# Side-chain changes in a minibinder against a DUF4242 domain-containing protein

The starting design was a helical minibinder of 83 residues that lay across several strands of its target, a DUF4242 domain-containing protein, and reached the neighboring helices and loops.

Target sequence: MGEGSEMKHFMCTHSYLSGDAKENVVNELRESTDRDFFEFYQSDKARVLQHWAGKDEFFFCHWEAESADDIHELLSKAGADDVIITLANEMQRYITSHNIEDKKLVIPEDE

Starting binder sequence: HRTLREVYDSLSPQEQRGFSQMGEAVLDAALFLKNKPRYEEKLAAIERLVTLMLGKFFGIAKDESRDLAKQLMDAVRAEVRRQ

Co-folded model of the target and the binder:
Amino acid sequence: MGEGSEMKHFMCTHSYLSGDAKENVVNELRESTDRDFFEFYQSDKARVLQHWAGKDEFFFCHWEAESADDIHELLSKAGADDVIITLANEMQRYITSHNIEDKKLVIPEDE
Amino acid sequence: HRTLREVYDSLSPQEQRGFSQMGEAVLDAALFLKNKPRYEEKLAAIERLVTLMLGKFFGIAKDESRDLAKQLMDAVRAEVRRQ
Repeated sequence: MGEGSEMKHFMCTHSYLSGDAKENVVNELRESTDRDFFEFYQSDKARVLQHWAGKDEFFFCHWEAESADDIHELLSKAGADDVIITLANEMQRYITSHNIEDKKLVIPEDE
Repeated sequence: HRTLREVYDSLSPQEQRGFSQMGEAVLDAALFLKNKPRYEEKLAAIERLVTLMLGKFFGIAKDESRDLAKQLMDAVRAEVRRQ
């Protein structure tokens, strides 16, 4: 597989650098919509498809990207590295009830 | 306290794969960050996250999780220097 290959799916775990970083992120988000969020976190090689945040000091995103490095690069260019760190894990099976394709399930171990 | 290897060897095959995936994600993040500002501060944040993940996903007690996270970050730093 060469560069610029197919998009992959990643489960990313994000965590704030500090309590102050969390407060800064939260304050920025108070003025944002879901459209703002998804339009901001995208490039030709990486984009957020889902975002899950609770009350903890970590949160999750589902990313679609050519590579984990493309996720890191986008976040760095967006200034997110000043407030969060990111751990990216590739996932071979992604399914959603919002778009059922009636296909056999991917078995990650077979890939 | 147990070493990373001892803990890894005690895990089921499924848990071992998850543990390895976590370690790989940490190394990948560290390699990306090594030449960027505030590298050590960001590694410290990763260490705290790993501590939480060891507790929540691997059921490891809090004090041992902190120690294992430190061991993992030491190993990651060593690998980053080698590359």

On the binder's second helix, Gln21 made a backbone hydrogen bond to target Asn89, Ala25 and Val26 rested on target Leu87, and Phe32 lay against target His72, Glu73 and Ser76. The third helix, from Lys42 to Lys56, covered a largely nonpolar surface that included target Leu17, Phe58, Ile85 and Leu87. All structures and statements about binding here come from computation rather than measurement.

## Candidate 1: R38N

R38N was predicted to weaken binding relative to the starting design. Arg38, in a binder loop, had hydrogen-bonded to the backbone of target Asp82. Asparagine, probably too short to span that gap, found no lasting partner, and binder Lys56 also left target Phe58.

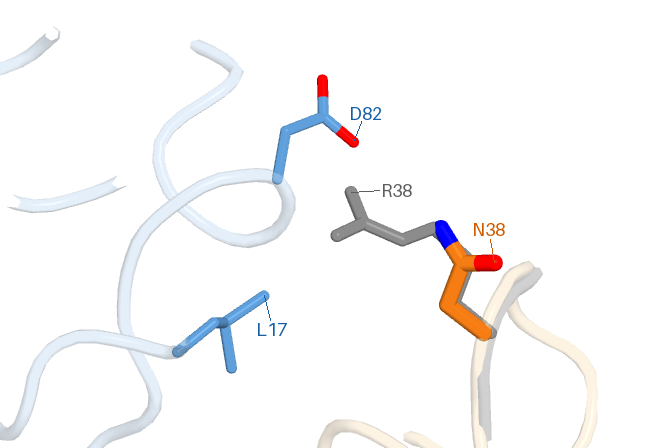
R38N near target Leu17 and Asp82, with the old side chain in gray, the new one in orange and target residues in blue. Each close-up shows one of several predicted models, with close polar atoms joined by dashes; the text follows the consensus of the predictions, so the two can differ.

## Candidate 2: K42I

On the third helix, K42I was computed to be strongly unfavorable. Binder Lys42 had packed against target Leu17, Asp81 and Ile85 while hydrogen-bonding to the Asp81 backbone. An isoleucine side chain cannot donate such a bond, but the complex could not be modelled reliably enough to reveal new contacts.

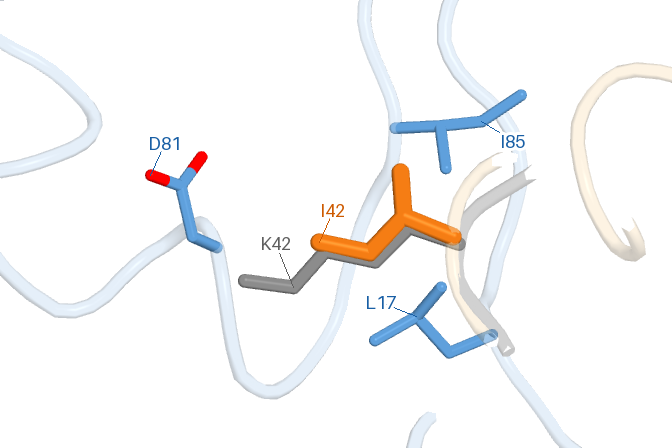
K42I with target Leu17, Asp81 and Ile85.

## Candidate 3: K42G

K42G was predicted to impair binding, though less than isoleucine had. Glycine only grazed target Leu17 and Ile85, and binder Lys56 lost target Phe58. New contacts may have compensated in part: binder Lys36 formed a hydrogen bond to target Ser76 and a salt bridge to target Asp81, and binder Arg38 settled against target Asp82.

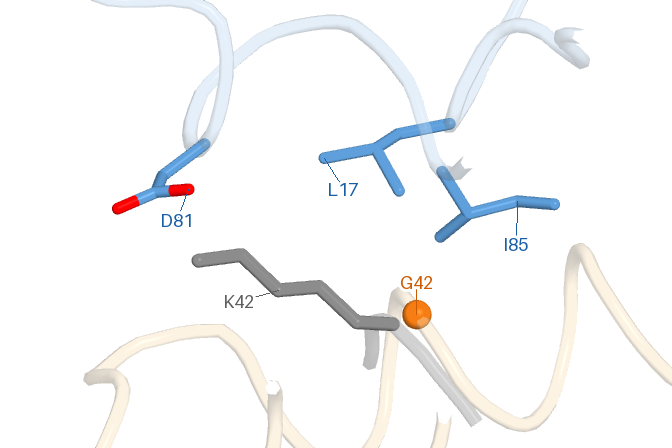
K42G beside target Leu17, Asp81 and Ile85.

## Candidate 4: K42V

With K42V, binding was predicted to weaken greatly. No dependable placement of the binder emerged. Valine and isoleucine both branch close to the backbone and lack a polar tip, which may make them poor substitutes for a long, flexible lysine.

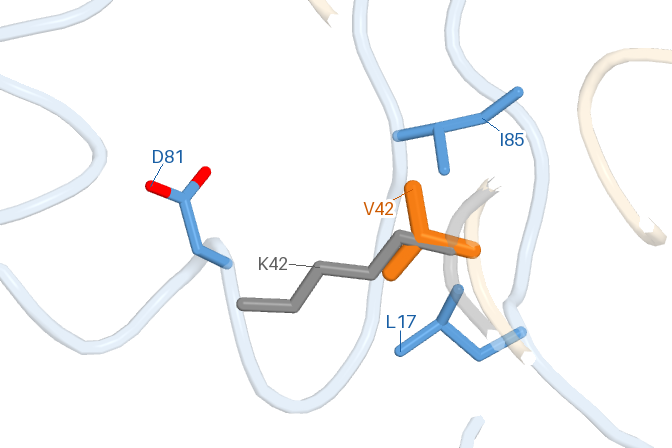
K42V alongside target Leu17, Asp81 and Ile85.

## Candidate 5: I46W

I46W, one turn further along the third helix, was computed to be highly unfavorable. Binder Ile46 had rested on target Ile85, whereas the tryptophan variant gave no trustworthy bound arrangement. Its large ring may not have fitted between helix and strand.

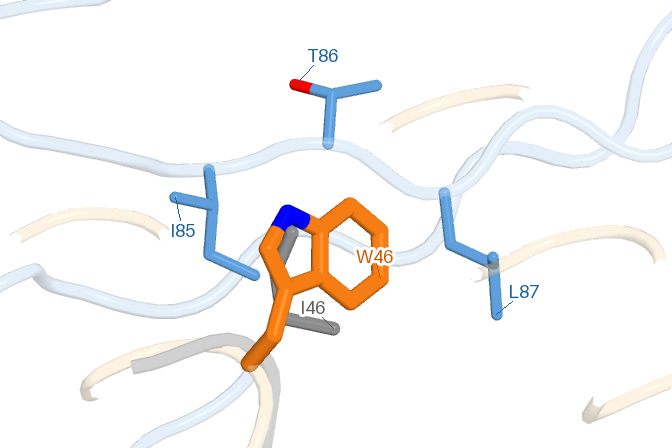
I46W with target Ile85, Thr86 and Leu87.

## Candidate 6: K42R

K42R was predicted to impair binding severely. Arginine kept the hydrogen bond to the backbone of target Asp81 and the packing on Asp81 and Ile85, and added a salt bridge to target Asp82. It lost target Leu17, but the contacts hardly explain so large a penalty. Positive charge alone was apparently insufficient.

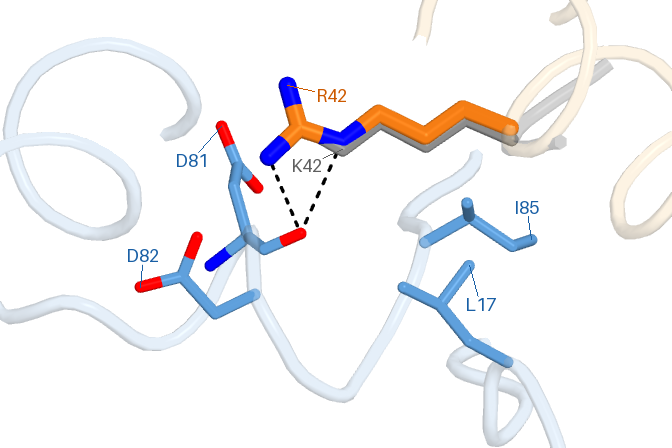
K42R among target Leu17, Asp81, Asp82 and Ile85.

## Candidate 7: V26F

On the second helix, V26F was computed to be unfavorable. Binder Val26 had packed against target Leu87, which phenylalanine only brushed. The larger group made less contact, suggesting that shape mattered more here than nonpolar bulk.

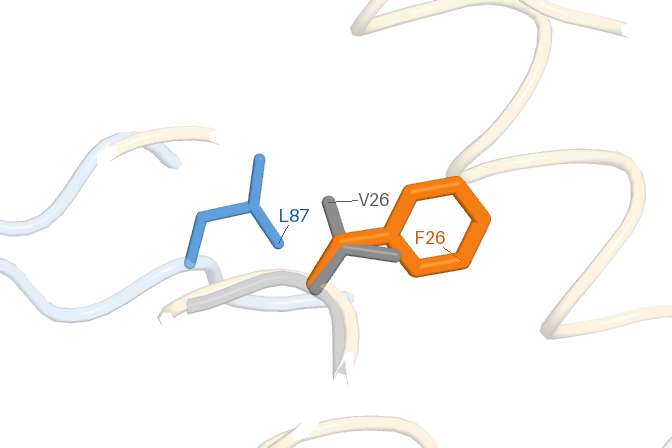
V26F next to target Leu87.

## Candidate 8: A29I

A29I was predicted to weaken binding sharply. Ala29, on the binder's second helix, had lightly touched target His72, Thr86 and Leu87. Isoleucine packed against His72, but binder Gln21 lost its backbone hydrogen bond to target Asn89, perhaps because the extra bulk displaced the helix.

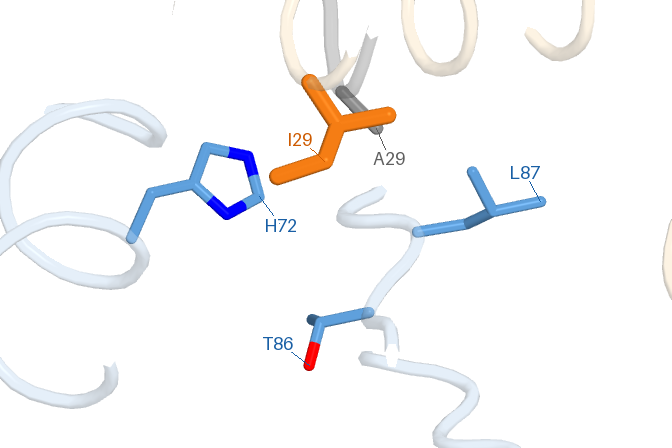
A29I with target His72, Thr86 and Leu87.

## Candidate 9: I46A

The change I46A was predicted to impair binding. Alanine scarcely reached target Ile85, the isoleucine's former partner, and binder Lys42 lost its packing there too. Together with the tryptophan result, this suggested a need for a medium-sized side chain.

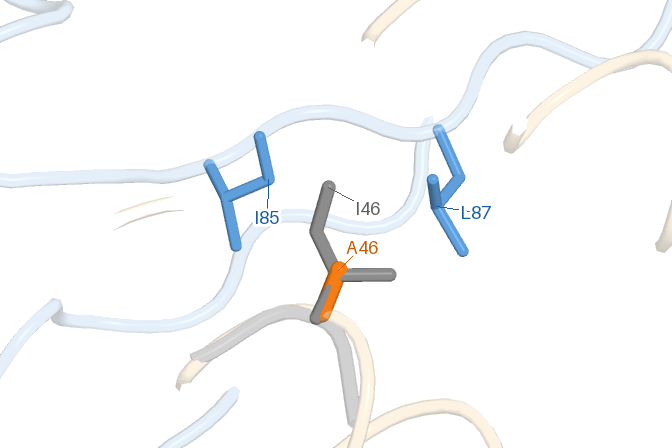
I46A near target Ile85 and Leu87.

## Candidate 10: K56Y

K56Y, on the third helix, was computed to be very unfavorable. Binder Lys56 had lain against target Phe58, but tyrosine made no persistent contact, although aromatic rings often pair well. Binder Gln21 gained packing on target Asn89 and a hydrogen bond to the backbone of target Glu90, evidently without making up the loss.

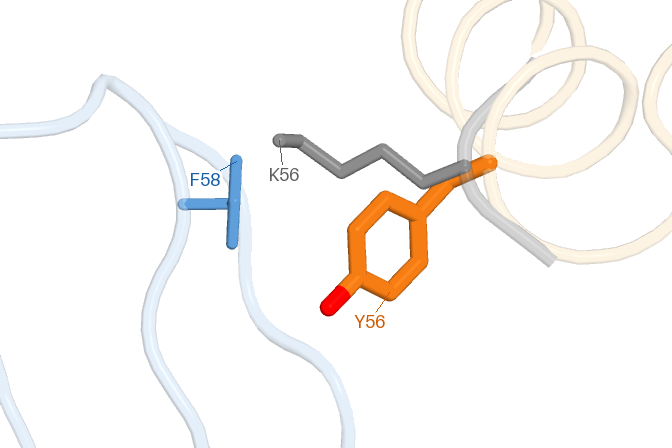
K56Y beside target Phe58.

## Candidate 11: L33H

L33H was predicted to improve binding over the starting design. Leu33, on the binder's second helix, had only skimmed target Asp81, whereas histidine packed against both Asp81 and Ile85. A flat, polar ring plausibly suited this boundary between charged and nonpolar surface.

Binder Glu41 and Ile46 gained contacts with target Leu17 and Leu87, respectively, while binder Ala45, Leu49 and Lys56 lost theirs with target Ile85, Ser15 and Phe58. This candidate became the running best.

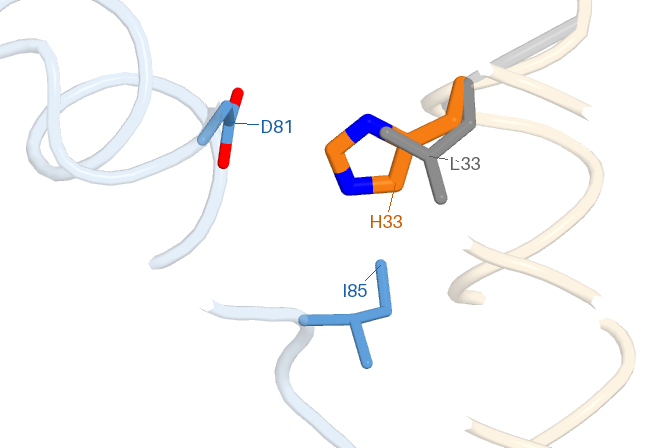
L33H with target Asp81 and Ile85.

## Candidate 12: A45Q

Added to L33H, A45Q was computed to be unfavorable. On the third helix, glutamine kept alanine's contact with target Leu17 and added target Ile85, and binder Lys42 and Leu49 also gained contacts. However, binder His33 lost target Asp81, and binder Asp28 lost both a hydrogen bond to target His72 and a like-charge approach to target Asp69. These mixed shifts gave no clear explanation.

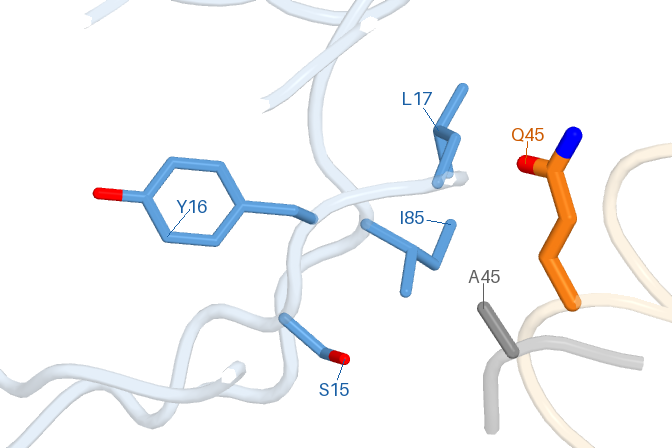
A45Q among target Ser15, Tyr16, Leu17 and Ile85.

## Candidate 13: A29G

Relative to the running best, A29G was predicted to weaken binding greatly. Of alanine's light contacts with target His72, Thr86 and Leu87, glycine retained only the first, and it may also have loosened the helix. With isoleucine faring badly too, a methyl group seemed the best fit.

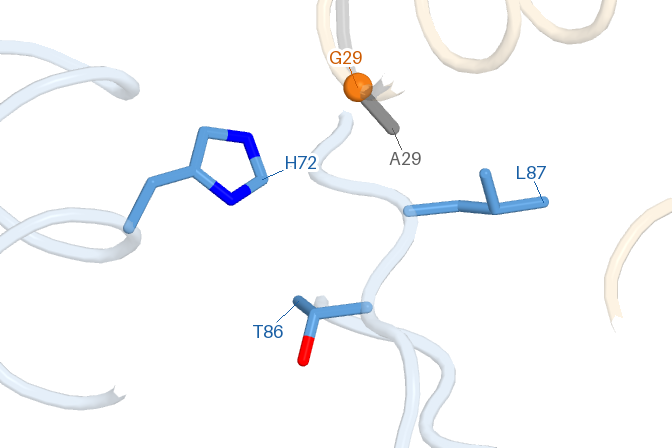
A29G near target His72, Thr86 and Leu87.

## Candidate 14: H33Y

H33Y was predicted to strengthen binding. Tyrosine gave up histidine's packing on target Asp81, kept target Ile85 and hydrogen-bonded to the backbone of target Thr86. Its longer reach probably let it combine ring packing with a polar link to the strand. Binder Ala45 regained target Ile85, while binder Asp28 lost its bond to target His72. Tyr33 was carried forward.

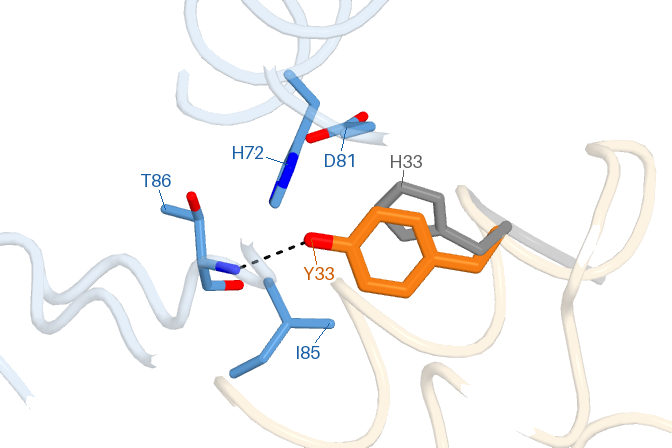
H33Y with target His72, Asp81, Ile85 and Thr86.

## Candidate 15: A75E

A75E was computed to be roughly neutral. Neither alanine nor glutamate at this site on the binder's fourth helix held any contact with the target, and the change was not kept.

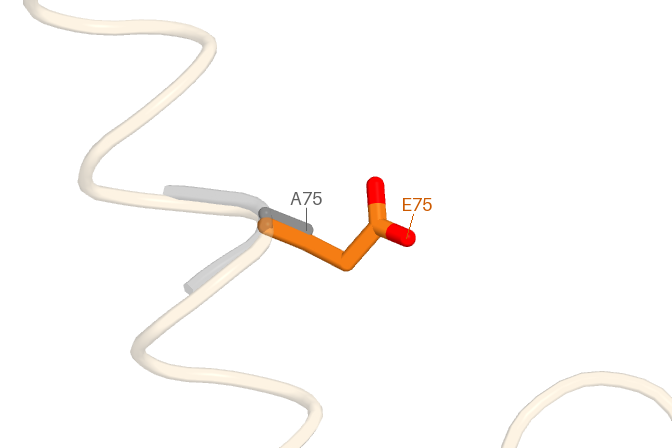
A75E, with no target residue close enough to be drawn.

## Candidate 16: K42I

In the Tyr33 design, K42I was again predicted to impair binding severely. Isoleucine retained target Ile85 but lost lysine's contacts with target Leu17 and Asp81. Binder Tyr33 shifted from target Ile85 and Thr86 to pack against and hydrogen-bond with Asp81, and binder Arg38 gained packing on target Asp82. Lysine may therefore have helped to position the tyrosine.

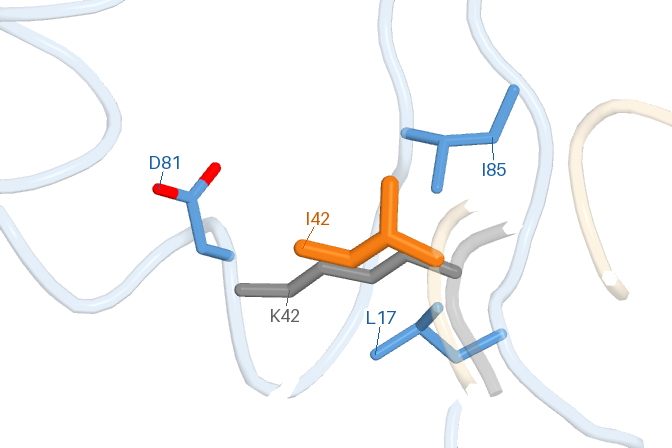
K42I beside target Leu17, Asp81 and Ile85.

## Candidate 17: M53L

M53L, on the third helix, was computed to be favorable and joined Tyr33 in the running best. Methionine had grazed target Leu87, while leucine had no stable target contact. The benefit was probably indirect, perhaps through a small adjustment of the helix: binder Lys56 gained a salt bridge with target Asp56, and binder Phe57 packed against target Phe60.

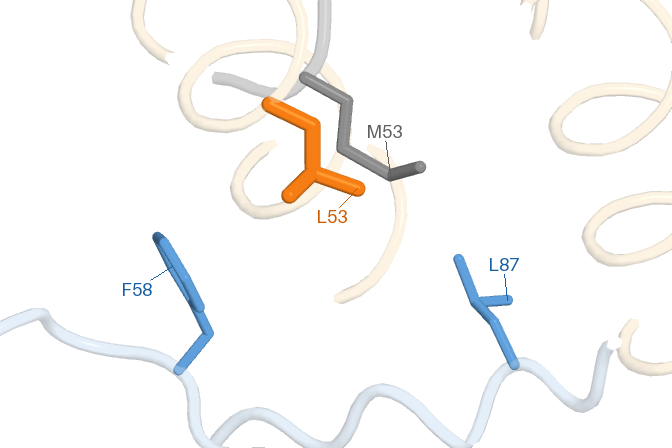
M53L with target Phe58 and Leu87.

## The final design: L33Y+M53L

The best design overall carried L33Y+M53L. Its interface was modelled with confidence, and it was predicted to bind far better than the starting design.

Final binder sequence: HRTLREVYDSLSPQEQRGFSQMGEAVLDAALFYKNKPRYEEKLAAIERLVTLLLGKFFGIAKDESRDLAKQLMDAVRAEVRRQ

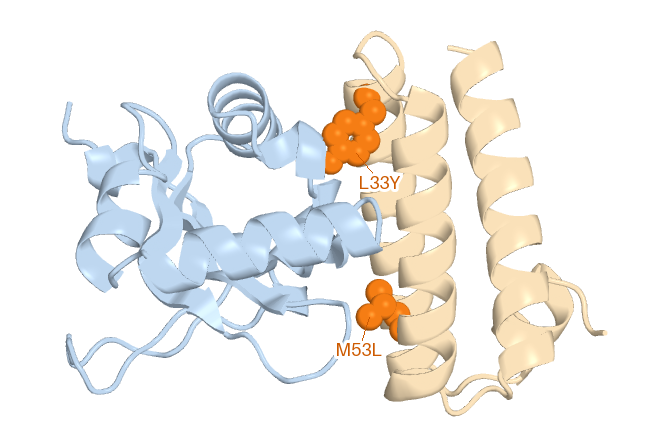
The whole final complex, with the target in pale blue, the binder in pale orange and the L33Y+M53L side chains as orange spheres.

## What this target wants from a binder

The predictions favor nonpolar coverage of target Leu17, Phe58, Phe60, Ile85 and Leu87, supplied here by binder Ala25, Val26, Ala45, Ile46, Leu49, Leu52 and Phe57, with binder Phe32 against the adjacent target helix. Binder Gln21, Tyr33, Arg38 and Arg48 add hydrogen bonds involving backbone atoms.

At the binder positions varied, the predictions favor slender lysine at 42, a polar ring at 33 (tyrosine over histidine), long basic side chains at 38 and 56, alanine at 29 and 45, and moderate aliphatic groups at 26, 46 and 53 (valine, isoleucine and leucine, respectively). They argue against replacing Lys42, even with arginine, against the aromatic rings tried at 26, 46 and 56, and against either enlarging or trimming the side chains at 29 and 46.